The target is a Legionellaceae response regulator containing a CheY-like receiver domain and an HTH DNA-binding domain, and this sequence may cover just one domain: MPKSRPPIEILVVDDDEIDVMHVERELFKLNLPIQFQTAHDGVEALTKLTAKRNNQPIIPPKIIVLDLMMPKMNGLEFLKALRKQTQLTGVSIFVLTTSNNEKDKCAIEAYKVDGYFVKDTQFQEFIHTCKNVLTLITRSN

The starting design is an 89-residue minibinder: SNYLYREAAWLYRILQEALAEVEAAPKEPTPSQRRFYERLIDFLKQYFRDKGWDEVIEAAGPLDDVREYLIALLRHLLPHLARYLEENA

The site follows one target helix and its flanking loops. It runs from acidic Asp16, Glu17 and Asp19, with nonpolar Ile18 among them, past Met21, His22, Glu24 and Arg25, to Phe28, Lys29, Asn31 and Leu32. The binder meets this strip with its first two helices.

All structures and binding effects here are computed estimates, and none has been tested in the lab. Each mutant is made from the best design so far and compared with it, and only an edit that brings a predicted gain is carried forward.

Problem: What happens with phenylalanine in place of Leu40, on the binder's second helix?

Solution: The modelled interface deteriorates. Leucine rests against the target's Ile18 and Met21, whereas the mutant cannot be placed on the target with confidence. Both side chains are hydrophobic, so the trouble may be the size and rigidity of the ring.

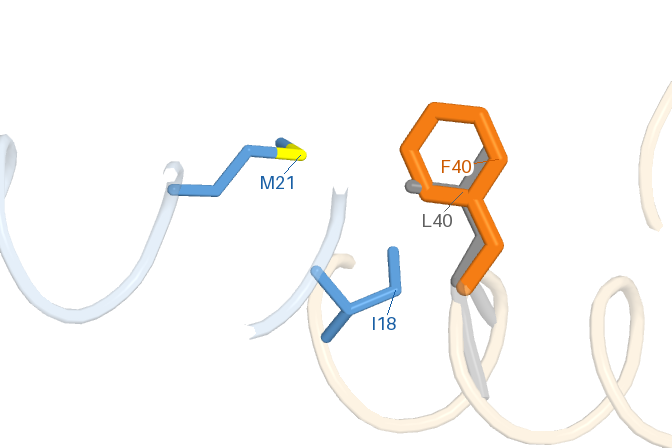
Phenylalanine (orange) in place of Leu40 (gray), laid onto the earlier design's pose beside target Ile18 and Met21 (blue). In every panel, a dashed line is a polar contact in that particular model; some don't hold up in repeat predictions, and the text doesn't count them.

Problem: How does the binder fare with alanine in place of Arg6, on its first helix?

Solution: The prediction is essentially unchanged. Arginine lies against the target's Phe28 and hydrogen-bonds to the backbone of Leu32, while alanine makes no lasting contact. The binder's Tyr3 trades target Phe28 and Lys29 for Leu32 and Pro33, which suggests that this end of the interface can rearrange at little cost. Arg6 stays.

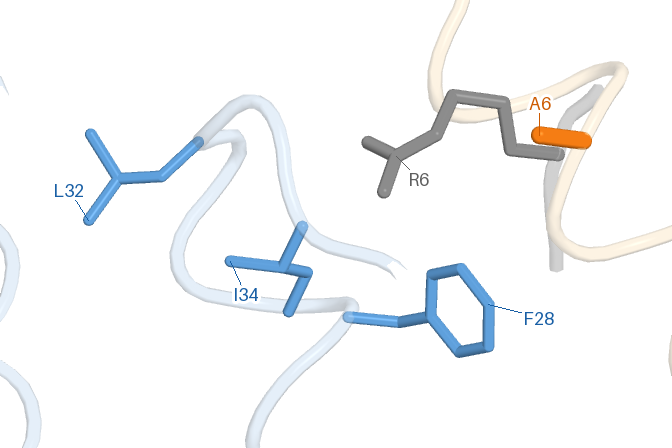
Alanine in place of Arg6, with target Phe28, Leu32 and Ile34.

Problem: What does phenylalanine do in place of Leu11, also on the first helix?

Solution: It brings a predicted loss. Leucine only grazes the target's Met21, yet with phenylalanine no reliable binding arrangement emerges. That light contact does not explain the result, though a bulkier side chain might disturb the packing nearby.

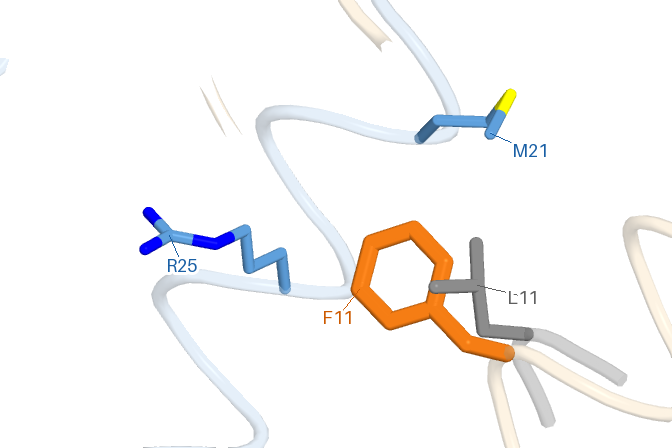
Phenylalanine in place of Leu11, with target Met21 and Arg25.

Problem: What follows from leucine in place of Glu7, on the binder's first helix?

Solution: A loss is predicted. Glutamate leans on the target's Phe28, and leucine might seem a natural partner for that ring, but the mutant's placement becomes uncertain. With the target's Arg25 and Lys29 nearby, the negative charge may be worth more than extra hydrophobic surface.

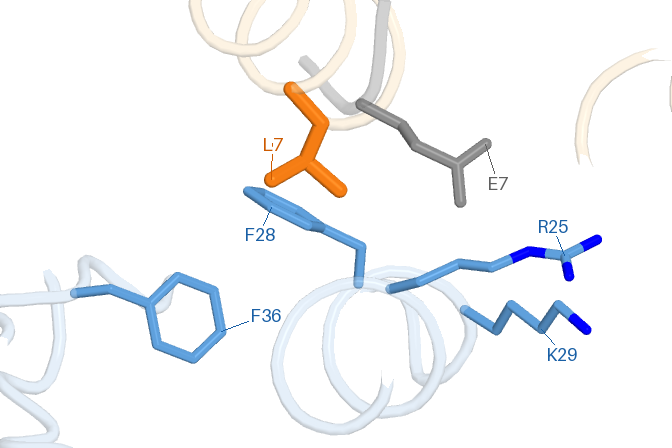
Leucine in place of Glu7, laid onto the earlier pose, with target Arg25, Phe28, Lys29 and Phe36.

Problem: What is the effect of phenylalanine in place of Tyr47, on the binder's second helix?

Solution: The modelled interface improves greatly, and this becomes the best design so far. The edit removes only a hydroxyl group, and either ring lies against the target's Arg25. Elsewhere, binder Lys51 comes close to that like-charged arginine, Tyr3 leaves target Phe28 and Lys29, and Arg6 loses its hydrogen bond to target Leu32. These changes offer no clear explanation for the gain.

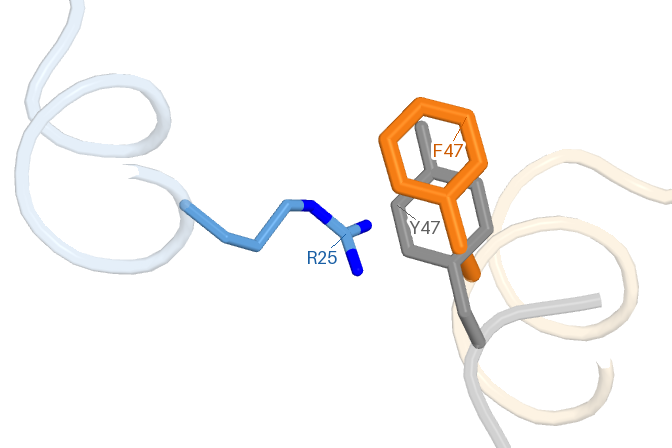
Phenylalanine in place of Tyr47, with target Arg25.

Problem: With Phe47 carried forward, what comes of lysine in place of Trp10, on the first helix?

Solution: The result is a predicted loss. Tryptophan spans the target's Met21, Glu24, Arg25 and Phe28 and donates a hydrogen bond to Glu24. With lysine the binder sits differently, and the new side chain touches target Ile18 and forms salt bridges with Asp16 and Asp19. Those charge pairs apparently cannot replace a broad ring at the centre of the site.

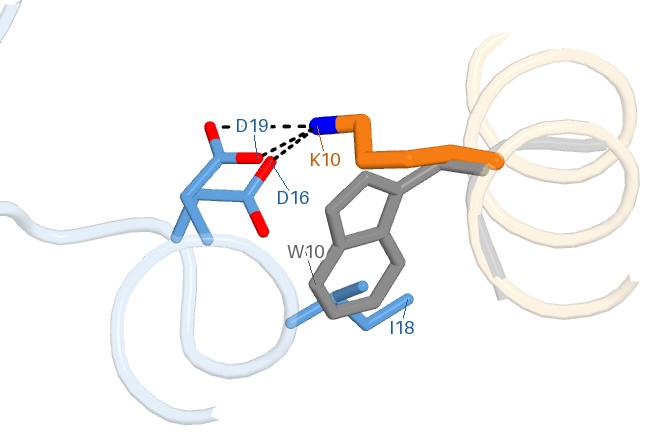
Lysine in place of Trp10, with the old binder laid onto the new pose beside target Asp16, Ile18 and Asp19.

Problem: How does glutamine perform in place of the binder's Phe36, on the second helix?

Solution: The interface deteriorates in the model. Phenylalanine covers the target's Ile18, and glutamine gives that up for a hydrogen bond to Asp16. Binder Tyr3 regains target Phe28 and Lys29, while Arg6 loses a hydrogen bond to the backbone of target Ile34. A polar contact, which must compete with water, is probably a poor trade for the nonpolar one.

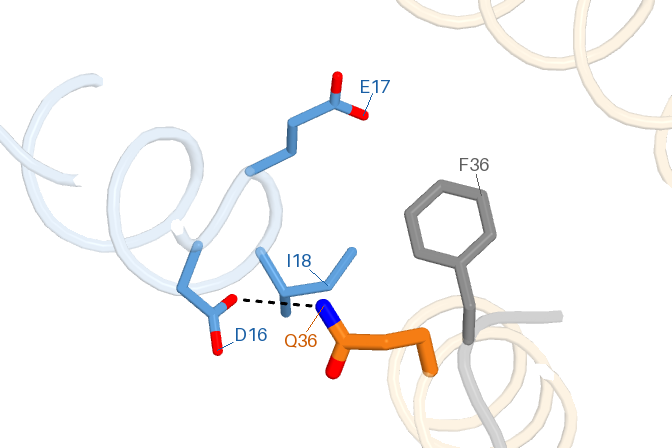
Glutamine in place of binder Phe36, with target Asp16, Glu17 and Ile18.

Problem: What about valine in place of Arg39, one turn along the same helix?

Solution: The predicted loss is large. Arginine forms salt bridges with the target's Asp16 and Asp19 while lying against Ile18, and without it the model finds no convincing complex. Valine is short and uncharged, so it likely leaves this acidic end of the site without an anchor.

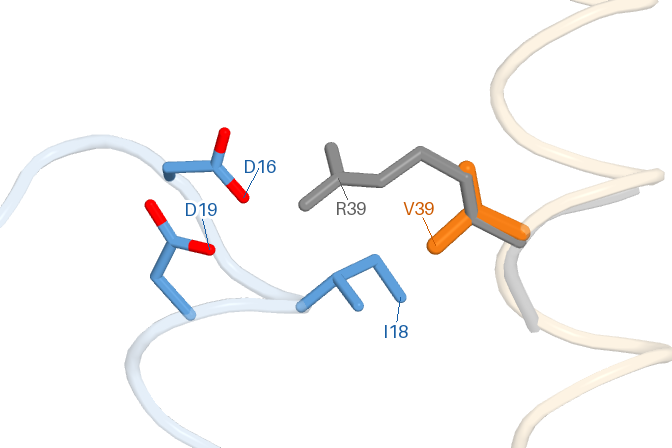
Valine in place of Arg39, laid onto the earlier pose, with target Asp16, Ile18 and Asp19.

Problem: What happens with methionine in place of the binder's Phe36?

Solution: This mutant shows a predicted loss. Methionine touches the target's Ile18 as phenylalanine does, although binder Arg6 again loses its bond to the backbone of target Ile34. Taken with the glutamine result, this suggests that a flat, rigid ring suits the position better than a flexible chain, even a hydrophobic one.

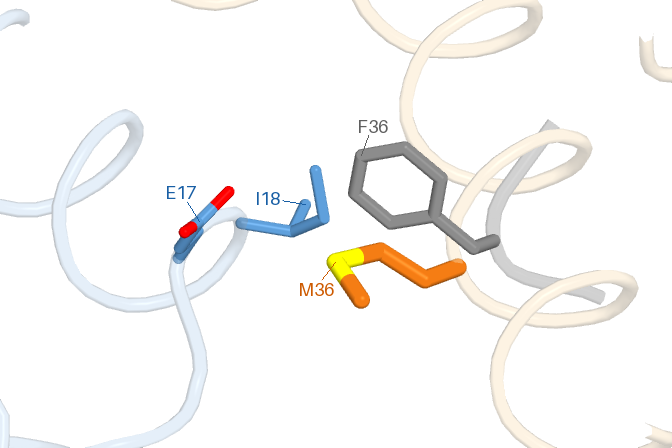
Methionine in place of binder Phe36, with target Glu17 and Ile18.

Problem: How does the binder respond to isoleucine in place of Phe47?

Solution: Its modelled interface deteriorates sharply. Isoleucine still touches the target's Arg25, and binder Lys51 no longer sits close to that positive charge, so the contacts alone do not account for the loss. Possibly an aromatic face supports the arginine in a way that a branched aliphatic side chain cannot.

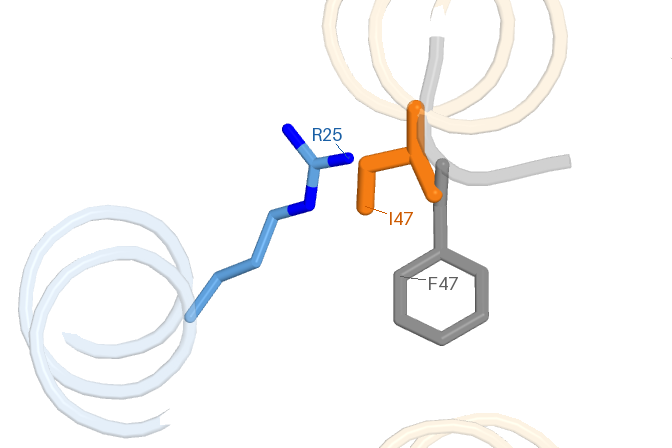
Isoleucine in place of Phe47, with target Arg25.

Problem: What does lysine do in place of Ala18, on the binder's first helix?

Solution: It delivers a large predicted gain and joins Phe47 in the best design so far. Alanine has no stable contact with the target, whereas lysine reaches Glu17 and forms a salt bridge. The binder's Glu21 also ceases to sit near that like-charged residue. At the other end, binder Tyr3 regains target Phe28 and Lys29, and Arg6 moves its hydrogen bond from the target backbone at Ile34 to Leu32. Better charge matching around target Glu17 is the likeliest cause.

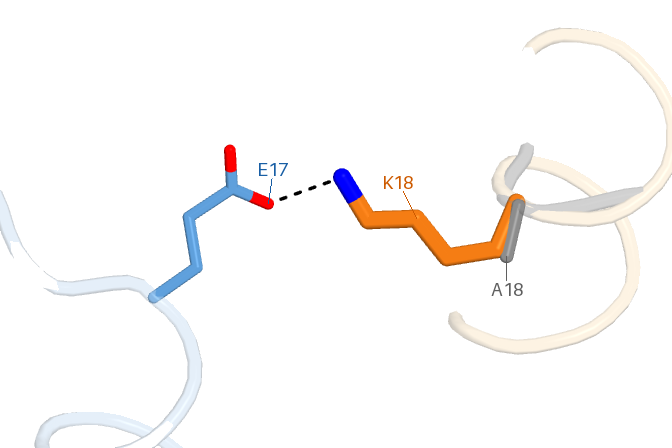
Lysine in place of Ala18, with target Glu17.

Problem: With Lys18 present, what comes of restoring tyrosine in place of Phe47?

Solution: The modelled interface holds about level, and Phe47 stays. Both rings rest on the target's Arg25. The earlier gap between them does not recur, so the hydroxyl's effect seems to depend on the rest of the design.

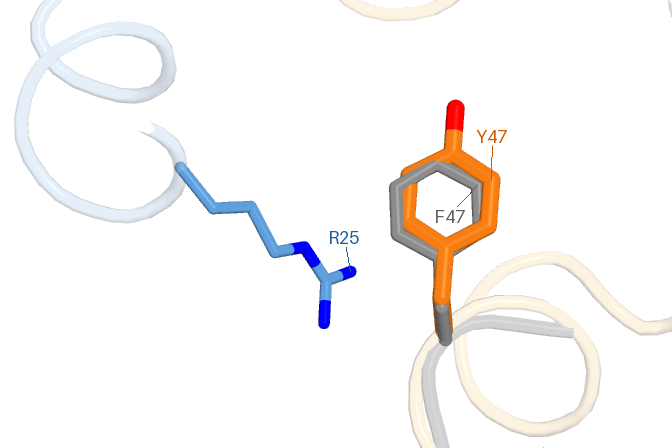
Tyrosine in place of Phe47, with target Arg25.

Problem: What is the effect of lysine in place of the binder's Glu7?

Solution: A large loss is predicted. In the best design so far, this glutamate forms a salt bridge with the target's Arg25, and reversing its charge leaves the binder without a dependable placement. Lysine would be expected to repel the arginine. The leucine and lysine mutants both point to a preference for an acid here.

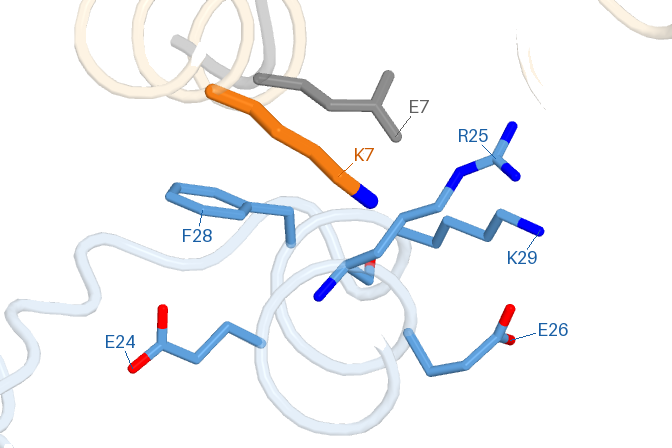
Lysine in place of Glu7, laid onto the earlier pose, with target Glu24, Arg25, Glu26, Phe28 and Lys29.

Problem: How does arginine fare in place of the binder's Trp10?

Solution: The modelled interface deteriorates badly. Arginine keeps contact with the target's Met21 and forms a salt bridge with Glu24, but gives up Arg25 and Phe28. The binder shifts, bringing its Leu11 onto target Met21 and its Ile14 onto target Glu17 and Ile18, while its Tyr3 and Arg6 lose contacts at the far end. Tryptophan's breadth may be what keeps the helices aligned.

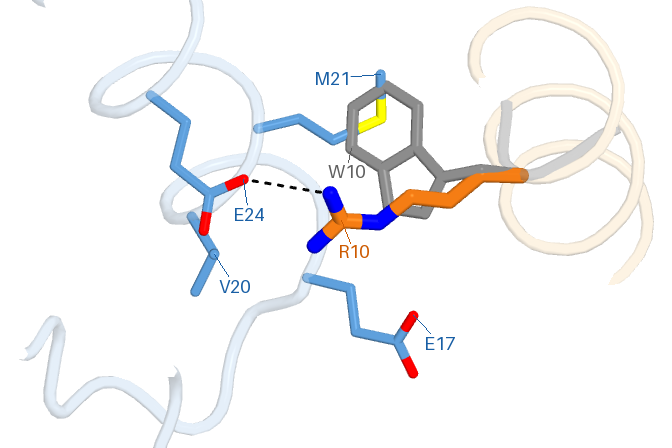
Arginine in place of Trp10, with the old binder laid onto the new pose beside target Glu17, Val20, Met21 and Glu24.

Problem: What about tyrosine in place of Trp10?

Solution: The model predicts a loss. Tyrosine keeps the hydrogen bond to the target's Glu24 and lies against Glu24, Phe28 and the target's own Phe36. It misses Met21 and Arg25, however, and binder Ile14 also parts from Met21. The smaller ring appears to do only part of tryptophan's job.

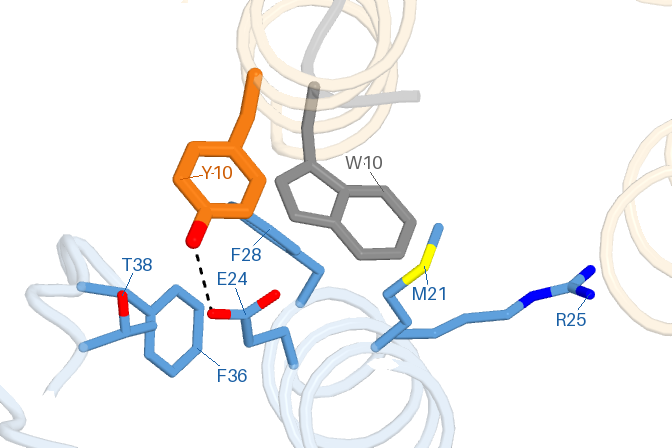
Tyrosine in place of Trp10, with target Met21, Glu24, Arg25, Phe28, Phe36 and Thr38.

Problem: What follows from valine in place of the binder's Lys18?

Solution: The edit causes a steep predicted loss. The salt bridge to the target's Glu17 disappears, valine finds no lasting partner, and binder Tyr3 slips off target Phe28. This supports the idea that lysine contributes through charge and reach, both of which valine lacks.

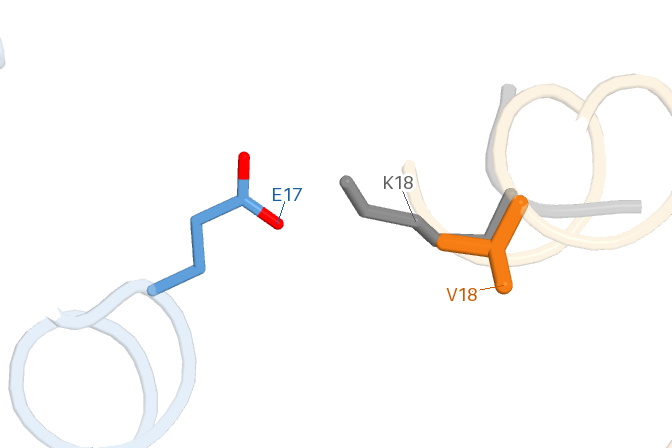
Valine in place of Lys18, with target Glu17.

Problem: How does the design respond to glutamate in place of Lys18?

Solution: The interface deteriorates severely in the model. Where lysine pairs with the target's Glu17, glutamate sets one negative charge beside another. A long polar side chain is apparently not enough, and the sign of its charge seems to matter.

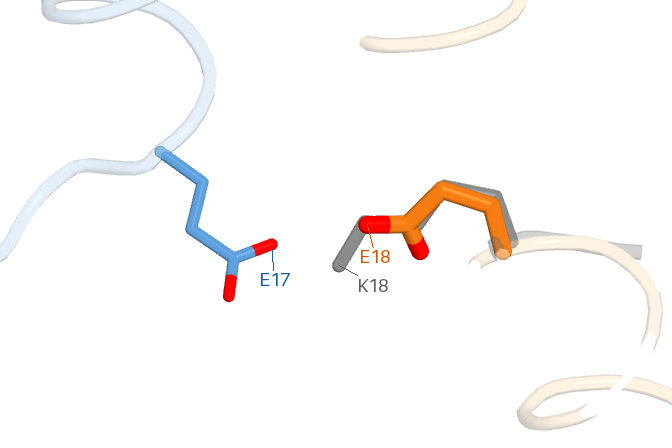
Glutamate in place of Lys18, with target Glu17.

Problem: What happens with aspartate in place of the binder's Trp10?

Solution: There is a large predicted loss. Of all the target residues that tryptophan covers, aspartate only brushes Met21. The binder slides, so that its Leu11 meets target Met21 and its Arg13 and Ile14 engage target Glu17, while its Tyr3 and Arg6 let go of target Lys29, Asn31 and Leu32. A short acid probably cannot fill the space, and it is a poor match for the target's Glu24.

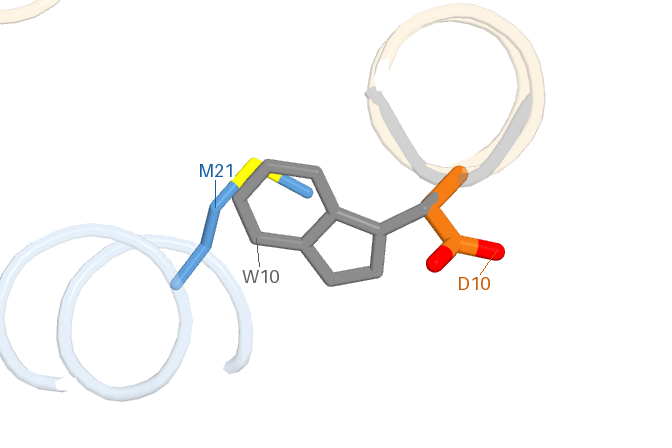
Aspartate in place of Trp10, with the old binder laid onto the new pose beside target Met21.

The best design overall carries phenylalanine in place of Tyr47 and lysine in place of Ala18. Its interface is modelled with confidence and shows a large predicted gain over the start.

Its sequence is: SNYLYREAAWLYRILQEKLAEVEAAPKEPTPSQRRFYERLIDFLKQFFRDKGWDEVIEAAGPLDDVREYLIALLRHLLPHLARYLEENA

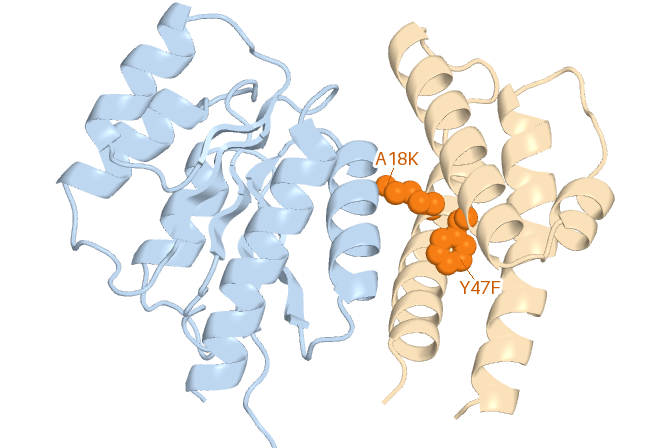
The whole final complex, with the target pale blue, the binder pale orange, and binder Lys18 and Phe47 as orange spheres.

For this target, the predictions favor a binder with an aromatic centre and matched charges on either side. Binder position 10 does best with tryptophan, which covers the target from Met21 to Phe28 and hydrogen-bonds to Glu24. Position 36 prefers phenylalanine against target Ile18, and position 47 an aromatic ring against target Arg25, with phenylalanine and tyrosine about equal once Lys18 is present. The binder's Ile14, Leu40 and Phe43 complete the packing around target Met21, though of these only Leu40 is probed by an edit.

The favored charges are positive at binder Lys18 and Arg39, facing the target's Asp16, Glu17 and Asp19, and negative at binder Glu7, which shares target Arg25 with the unedited Asp50. Binder Arg6 looks more tolerant, at least in the starting design. The predictions argue against removing or reversing the charges at binder positions 7, 18 and 39, replacing the rings at 10, 36 and 47 with nonaromatic side chains, and enlarging Leu11 or Leu40 to phenylalanine.